Engineer: The target is a TIGR04563 family protein from Myxococcota.

Target sequence: MAGTDKRKQSLYFPEEMLKEIQEEANRQDRSLSWVVQQAWKIARDRIKSFPAVNDVTGDERQDPREEGRS

Starting antibody Fv, numbered sequentially along each chain: VH: EVQLVESGGGLVQPGGSLRLSCAASEFTLSDYAMSWVRQAPGKGLEWVSVIYKGGNTLYADSVKGRFTISRDNSKNTLYLQMNSLRAEDTGVYYCARSLNSRFDYWGQGTLVTVSS VL: DIQMTQSPSSLSASVGDRVTITCQASQDIGAELNWYQQKPGKAPKLLIFDADDLQTGVPSRFSASGSGTDFTFTISSLQPEDIATYYCHQVYDPLTTFGQGTRLEIK

Predicted complex (target, then binder):
């Protein structure tokens, strides 16, 4: 409350994904947060390359109805 | 209830060797990371070594090359082989169970005294 | 190595007092910090993990807060059985380290 450095957030995970994350945290003797942070570090460049709405470039088409699937 | 019981401490001269044991009950030792933590007389806690669930190990720089952590899953027992002992290795040695990097159960400790 | 500095090194307080101990990390460790209690002649006991989560069975008068480099541990109403040395413990680096300890005595 007083500080701006509190970085705790609640997240939903599908049950099997959470179980896998918990098992990996246990195997490496690490917190769940640490494992999720490593996963982001590994995936960040790929995730950042995902198209947003209207970022998708097909061939010559730029019709939003054809490109709205991202 | 979970119990950890250390043994094998004693008096040893500098350069000597000693093997500590930590018998675990009411849980399977190989399902957890296990650590040794020591405490010199009147001083704070110092982590020594860990063996992870998969068998990989890590050591504090102060003991690397001299100490070896291991376990015998058939006896549900953790070990610390201490070689080339120095006076600064004197202290109480605890084994601790690690759950996601927290030491949730500790043994009572065994005293190691390295003195000429 | 990540250095953990506790303050104060020792303190005396009366039963019923609010007691506060701080721990400062030499770098940002997120919330990867635990707190332990060690009574004289006994093994340490885990009180708090992940900076502010209370371990099962630990009385609610114990609490903690913080993230990054600055962490606080609080006993809301000191009891006679709380005579102990308290340690913070960073687990961000696998070469894990403890603070130097804070010895708490009852007046």
């Amino acid at each position: 409350m007083a500080g701006t450095d509190k970085r705790k957030q609640s997240l939903y995970f599908p049950e099997e994904m959470l179980k896998e994350i918990q098992e990996e945290a246990n195997r490496q003797d690490r917190s769940l947060s640490w494992v999720v942070q490593q996963a982001w570090k590994i995936a960040r460049d790929r995730i950042k390359s995902f198209p947003a709405v209207n970022d998708v470039t097909g061939d010559e088409r730029q019709d939003p109805r054809e490109e709205g699937r991202s | 209830e979970v119990q950890l019981v250390e043994s094998g401490g004693g008096l040893v001269q500098p350069g000597g060797s000693l093997r500590l044991s930590c018998a675990a009950s009411e849980f399977t030792l190989s399902d957890y990371a296990m650590s040794w933590v020591r405490q010199a007389p009147g001083k704070g806690l110092e982590w020594v070594s860990v063996i992870y669930k998969g068998g990989n190990t890590l050591y504090a720089d102060s003991v690397k090359g001299r100490f070896t952590i291991s376990r015998d899953n058939s006896k549900n027992t953790l070990y610390l082989q201490m070689n080339s002992l120095r006076a600064e290795d004197t202290g109480v040695y605890y084994c601790a169970r690690s759950l996601n990097s927290r030491f949730d159960y500790w043994g009572q400790g065994t005293l190691v005294t390295v003195s000429s | 190595d990540i250095q953990m500095t506790q303050s104060p090194s020792s303190l005396s307080a009366s039963v019923g007092d609010r007691v506060t101990i701080t721990c400062q990390a030499s770098q940002d460790i997120g919330a990867e910090l635990n707190w332990y209690q060690q009574k004289p002649g006994k093994a340490p006991k885990l009180l708090i993990f992940d900076a502010d989560d209370l371990q099962t069975g630990v009385p609610s008068r114990f609490s903690a807060s913080g993230s990054g480099t600055d962490f606080t541990f609080t006993i809301s109403s000191l009891q006679p059985e709380d005579i102990a040395t308290y340690y913070c413990h960073q687990v961000y680096d696998p070469l894990t380290t403890f603070g130097q300890g804070t010895r708490l005595e009852i007046k």

Analyst: Every structure and every effect on binding discussed here comes from computation, with nothing measured in an experiment.

Engineer: What does VL E32->F, in CDR-L1, do?

Analyst: Predicted binding is improved, and this becomes the baseline. The glutamate hydrogen-bonds to target S31, whereas the phenylalanine lies against target W34 and Q37. An aromatic ring probably covers this helical surface better than a carboxylate, which is costly to strip of water. Nearby, VL D28 loses its salt bridge to target R7, and VL D52 switches from target K8 to R7.

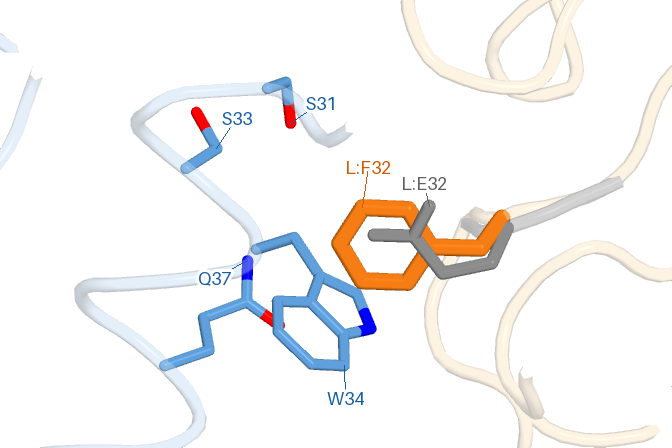
VL E32->F beside target S31, S33, W34 and Q37, with the old binder laid onto the new pose, the old side chain gray, the new one orange and target residues blue. These views use one predicted model apiece and draw its polar contacts as dashes; a bond that most other predictions lack is treated as absent in the text.

Engineer: How about VL P94->D in CDR-L3?

Analyst: Predicted binding is essentially unchanged, so the proline stays. It only grazes target R30, while the aspartate forms a salt bridge with it. The new charge pair may simply repay the cost of taking both charges out of water.

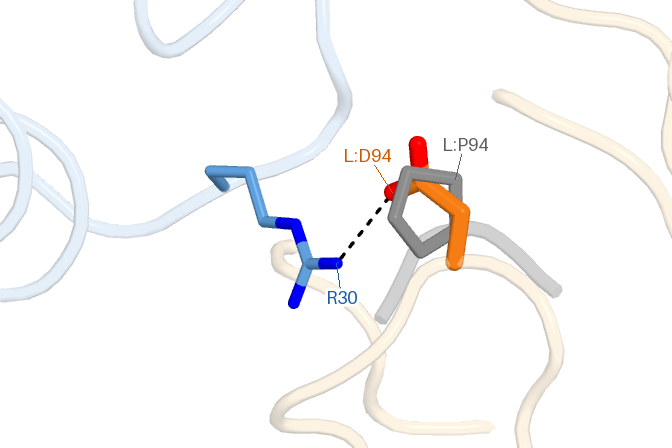
VL P94->D with target R30.

Engineer: In the same loop, what comes of VL Y92->W?

Analyst: This improves predicted binding and joins the baseline. The tyrosine hydrogen-bonds to target K41 and, through its backbone, to R30 and W34. The tryptophan makes backbone hydrogen bonds to W34 and Q38 and spreads across W34, Q37, Q38 and K41. The broader ring seems to suit this helix face, where even the polar side chains offer carbon to rest against. The gain comes despite VL D53 losing its salt bridge to target K8.

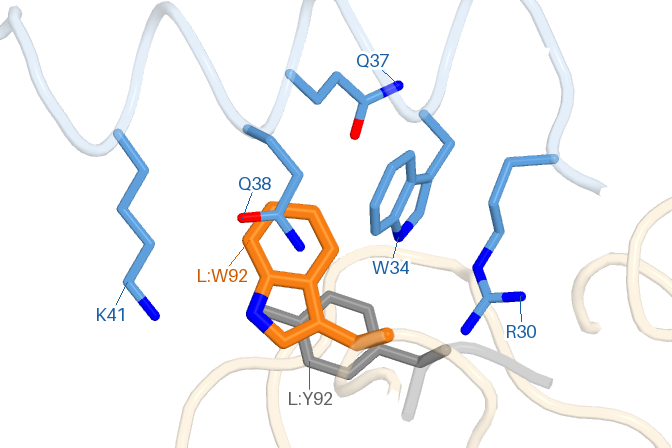
VL Y92->W with target R30, W34, Q37, Q38 and K41.

Engineer: What if the ring at VL 32 changes, with F32->H?

Analyst: Predicted binding is reduced, and F32 is kept. Histidine still touches target W34, but it hydrogen-bonds to Q37 where phenylalanine rests against it. I infer that nonpolar coverage is worth more here than the hydrogen bond a smaller, more polar ring can make.

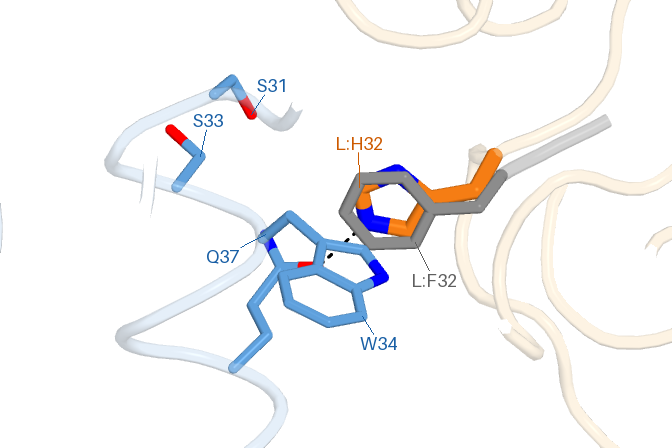
VL F32->H with target S31, S33, W34 and Q37.

Engineer: Suppose VH A33->G, in CDR-H1, comes together with VL W92->E.

Analyst: The pair reduces predicted binding and is dropped. Alanine's methyl group sits against target D29, which glycine hardly reaches. The glutamate gains a salt bridge to target K41 and a hydrogen bond to Q38, but gives up the tryptophan's broad contact with the helix. Both mutations remove packing, so either could be responsible.

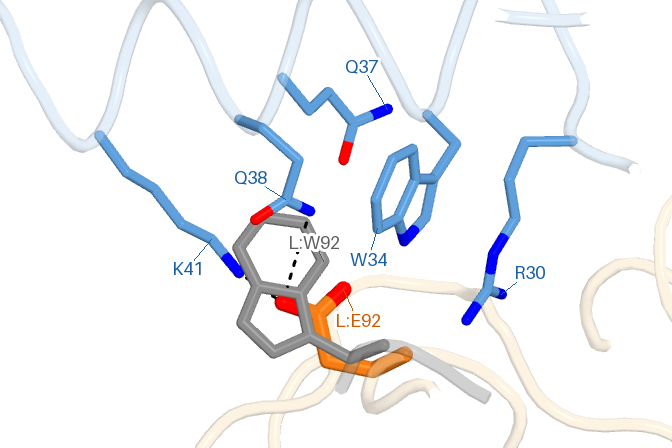
VL W92->E with target R30, W34, Q37, Q38 and K41.

Engineer: And VL F32->R?

Analyst: Predicted binding is sharply reduced, so the baseline stands. The complex has no reliable placement, leaving no new contacts to interpret. Plausibly, a flexible cation is a poor substitute for the ring against target W34 and Q37, particularly with target R30 in the neighborhood.

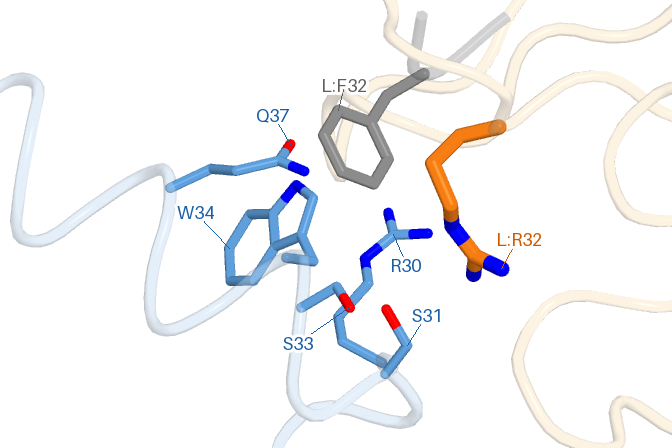
VL F32->R with target R30, S31, S33, W34 and Q37.

Engineer: What happens with VH D104->N, in CDR-H3, plus VL W92->Y?

Analyst: Predicted binding is reduced, and neither is retained. VH 104 has no lasting contact with the target as aspartate or asparagine. The tyrosine recovers its hydrogen bond to target K41 but loses the tryptophan's coverage of the helix. That reverses the earlier favorable mutation and could account for the decline, although an indirect effect of N104 remains possible.

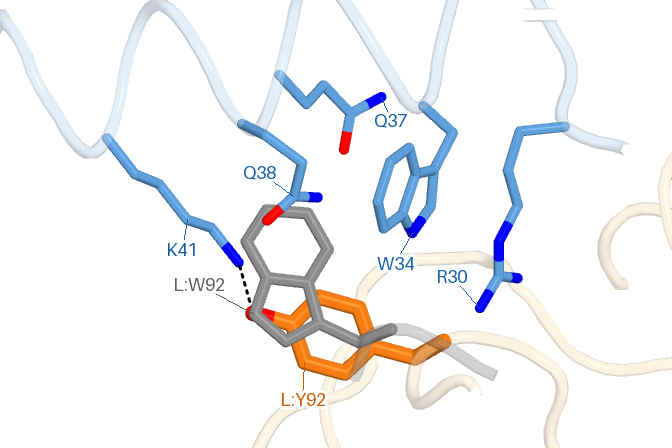
VL W92->Y with target R30, W34, Q37, Q38 and K41.

Engineer: How does VH A33->N fare alongside VH N100->Y in CDR-H3?

Analyst: There is a large reduction in predicted binding, and both are discarded. In the baseline, A33 touches target D29, while N100 bonds to D29 through its backbone and leans on R30. The variant has no dependable bound arrangement. Larger side chains may crowd this target loop, but I cannot tell which mutation matters more.

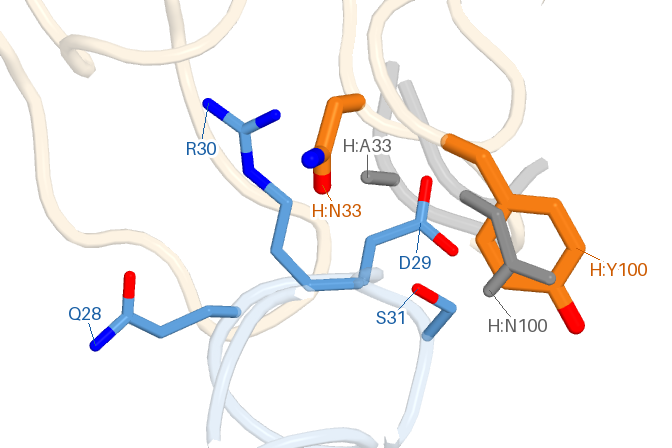
VH N100->Y and A33->N with target Q28, D29, R30 and S31.

Engineer: What about the neighboring position, VH S101->P?

Analyst: Proline reduces predicted binding, so serine remains. S101 uses its backbone and hydroxyl to hydrogen-bond with target D29, and it also bonds to and rests against R30. Proline keeps only the packing with R30. It has neither a backbone NH nor a polar side chain, which likely explains why the bonds to D29 disappear.

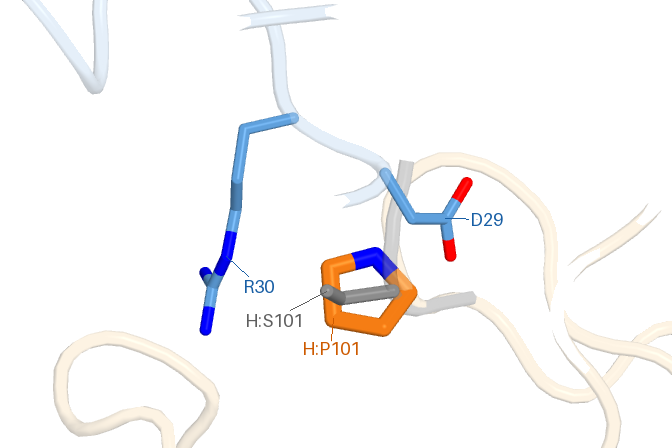
VH S101->P with target D29 and R30.

Engineer: Take VH A33->G with VH S98->T, in CDR-H3.

Analyst: Predicted binding is greatly reduced, and the baseline holds. Threonine preserves the serine's hydrogen bond to target D29, but glycine loses contact with that residue. VH S101 also loses a bond to the D29 backbone, and VH N100 comes away from target R30. The fit around D29 appears sensitive to removing one methyl group and adding another, though their effects cannot be separated.

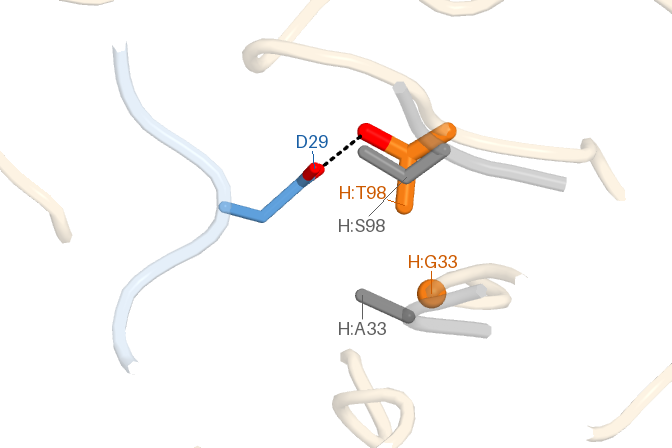
VH S98->T and A33->G with target D29.

Engineer: What do VL G30->S in CDR-L1 and VL V91->I in CDR-L3 do together?

Analyst: Predicted binding is improved, and both enter the baseline. Serine hydrogen-bonds to target Q37, where glycine has no stable contact. Isoleucine keeps the valine's backbone bond to target R30 and adds one to W34, while VL F32 now reaches target S33 too. These modest enlargements may settle the loops against the helix without displacing the aromatic rings, but neither can take the credit alone.

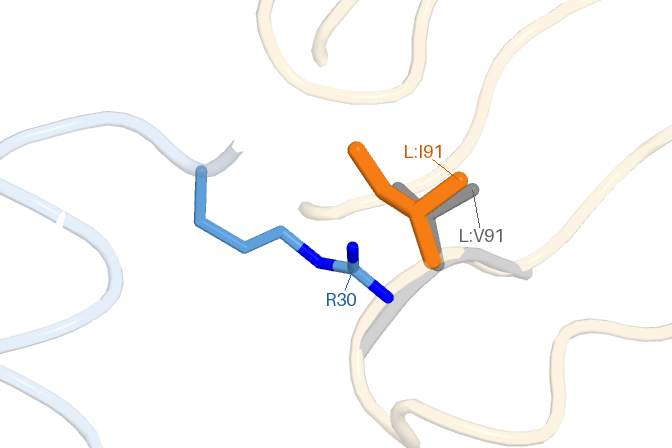
VL V91->I with target R30.

Engineer: How does that baseline respond to VH S101->N with VL W92->E?

Analyst: With reduced predicted binding, so neither carries forward. Asparagine maintains the hydrogen bonds to target D29 but loses the serine's contacts with R30. Glutamate again trades the tryptophan's packing for a salt bridge to target K41. VL D52 also ends up near target D5, a like charge. The lost ring is a reasonable suspect, though this step does not isolate it.

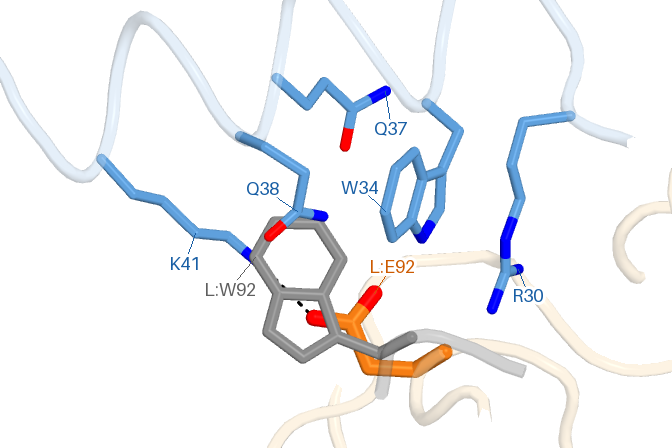
VL W92->E with target R30, W34, Q37, Q38 and K41.

Engineer: What is the effect of VH L29->I in CDR-H1?

Analyst: Predicted binding stays about the same, and leucine is kept. Neither residue makes steady contact with the target, so exchanging these similar hydrophobic side chains presumably leaves the interface as it is.

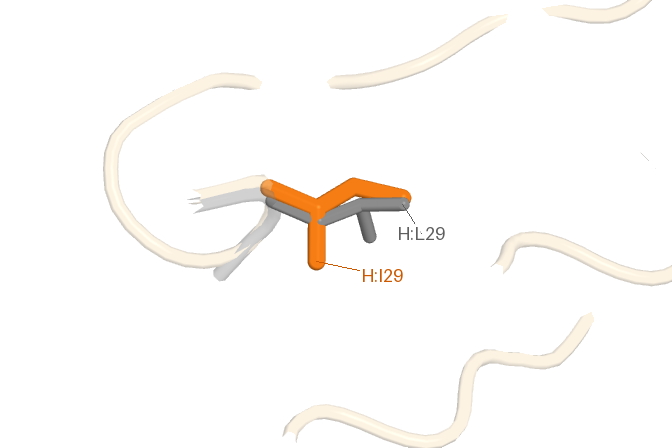
VH L29->I, with no target residue near enough to draw.

Engineer: Consider VH Y52->K, in CDR-H2, combined with VL F32->N.

Analyst: Together they reduce predicted binding and are set aside. The tyrosine lies against target Q28 and D29, whereas lysine touches and hydrogen-bonds to Q28 only. The asparagine bonds to target Q37 but gives up the phenylalanine's packing with S33, W34 and Q37. VH K53 also loses its bond to target N26. Each mutation swaps a ring for a polar group, and either or both may be costly.

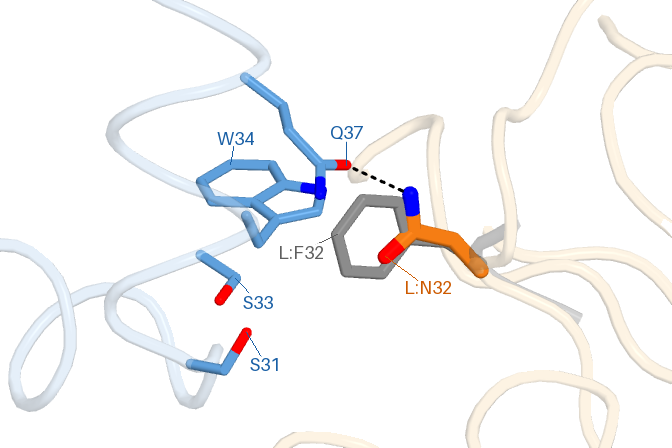
VL F32->N with target S31, S33, W34 and Q37.

Engineer: What does VH S101->N do by itself?

Analyst: It leaves predicted binding roughly unchanged, and the baseline keeps serine. Asparagine retains the hydrogen bonds to target D29 and rests against R30, though it no longer bonds to R30. Set beside proline, this suggests that bonding to D29 is what counts here. It also points to VL W92->E as the main liability when those two mutations are paired.

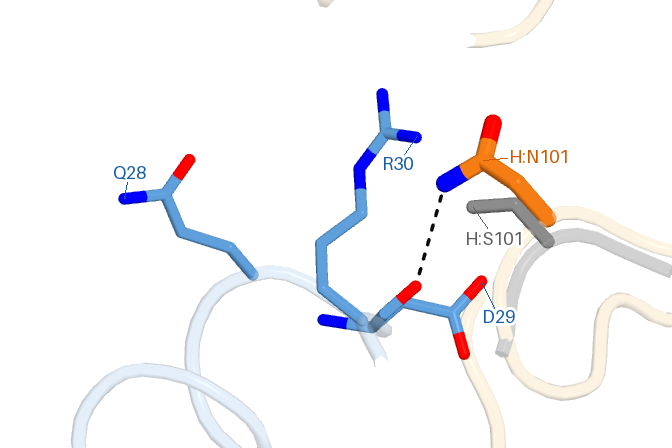
VH S101->N with target Q28, D29 and R30.

Engineer: And VH D104->E?

Analyst: Predicted binding is much the same, so aspartate stays. The longer side chain preserves the charge and, like the original, has no persistent contact with the target.

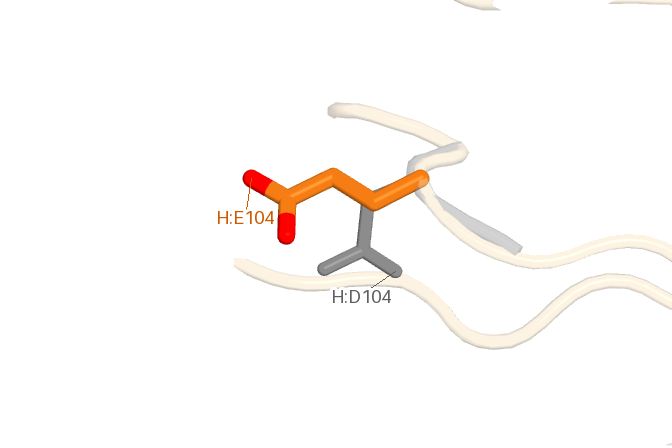
VH D104->E, with no target residue within drawing range.

Engineer: What results from VL A31->D, in CDR-L1, with VL W92->E?

Analyst: Predicted binding is reduced, and the baseline is unaltered. Aspartate forms a salt bridge to target R7, where alanine has no steady contact, and glutamate forms one to K41. However, the tryptophan's packing is gone, along with backbone bonds from VL I91 to target W34 and from VL D93 to target R30. The charge pairs apparently fail to make up for those losses. The effect of D31 alone is unknown.

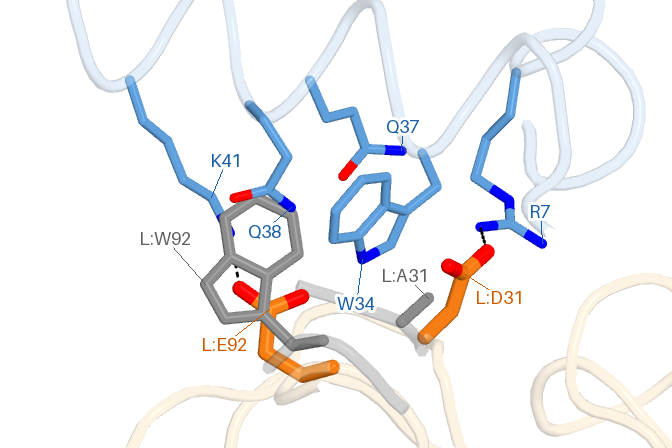
VL W92->E and A31->D with target R7, W34, Q37, Q38 and K41.

Engineer: What about VH A33->R, next to target D29?

Analyst: Predicted binding is severely reduced, so alanine stays. Arginine still touches D29 and adds a hydrogen bond to the backbone of target Q28, but it forms no salt bridge and brings its charge close to target R30. VH S98 and Y52 lose their contacts with D29, and VH N100 loses its contact with R30. Bulk and repulsion probably combine to disrupt the site.

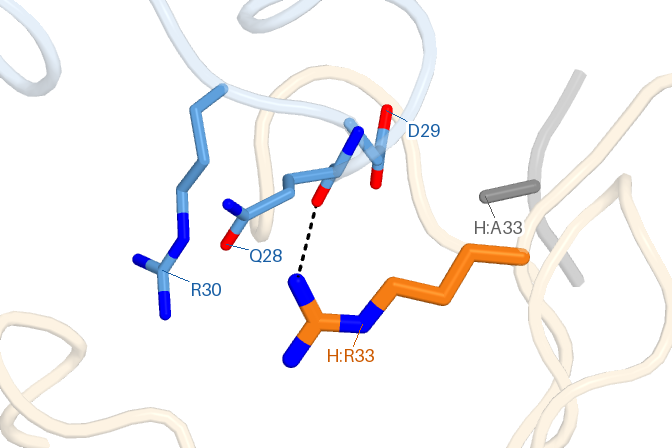
VH A33->R with target Q28, D29 and R30.

Engineer: Which design comes out best overall?

Analyst: The one carrying VL G30->S, E32->F, V91->I and Y92->W, with VH as it starts. Its predicted binding is greatly improved over the starting design, and the modelled interface has moderate confidence.

Final sequences: VH: EVQLVESGGGLVQPGGSLRLSCAASEFTLSDYAMSWVRQAPGKGLEWVSVIYKGGNTLYADSVKGRFTISRDNSKNTLYLQMNSLRAEDTGVYYCARSLNSRFDYWGQGTLVTVSS VL: DIQMTQSPSSLSASVGDRVTITCQASQDISAFLNWYQQKPGKAPKLLIFDADDLQTGVPSRFSASGSGTDFTFTISSLQPEDIATYYCHQIWDPLTTFGQGTRLEIK

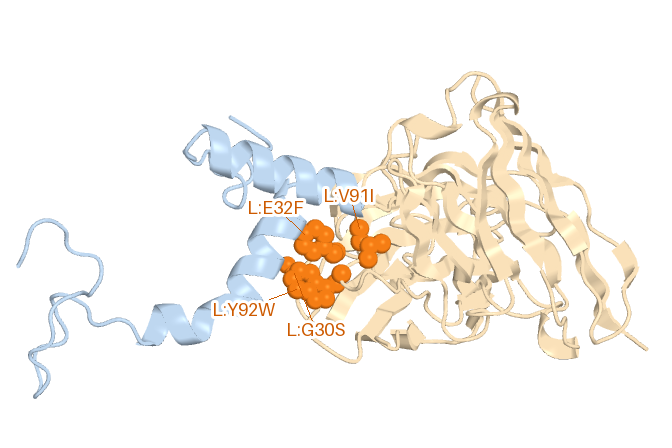
The whole final complex, with the target pale blue, the binder pale orange and the side chains that differ from the start as orange spheres.

Engineer: So what does this target want from a binder?

Analyst: On the helix face formed by target S33, W34, Q37, Q38 and K41, the predictions favor broad, largely nonpolar aromatic side chains: phenylalanine at VL 32 and tryptophan at VL 92. They also favor VL S30 and I91 as a pair, adding hydrogen bonds beside those rings.

Around target D29 and R30, they favor a close fit with hydrogen bonding preserved. That means a small alanine at VH 33 and a residue such as serine or asparagine at VH 101 that can bond to D29. VH Y52, S98 and N100 also hold this loop and look worth keeping, though they change only in combinations.

The predictions argue against bulky positive charge at VH 33, proline at VH 101, and trading the VL rings for polar or charged groups. An added salt bridge is not enough in itself to raise predicted binding, and conservative swaps away from the interface make little difference.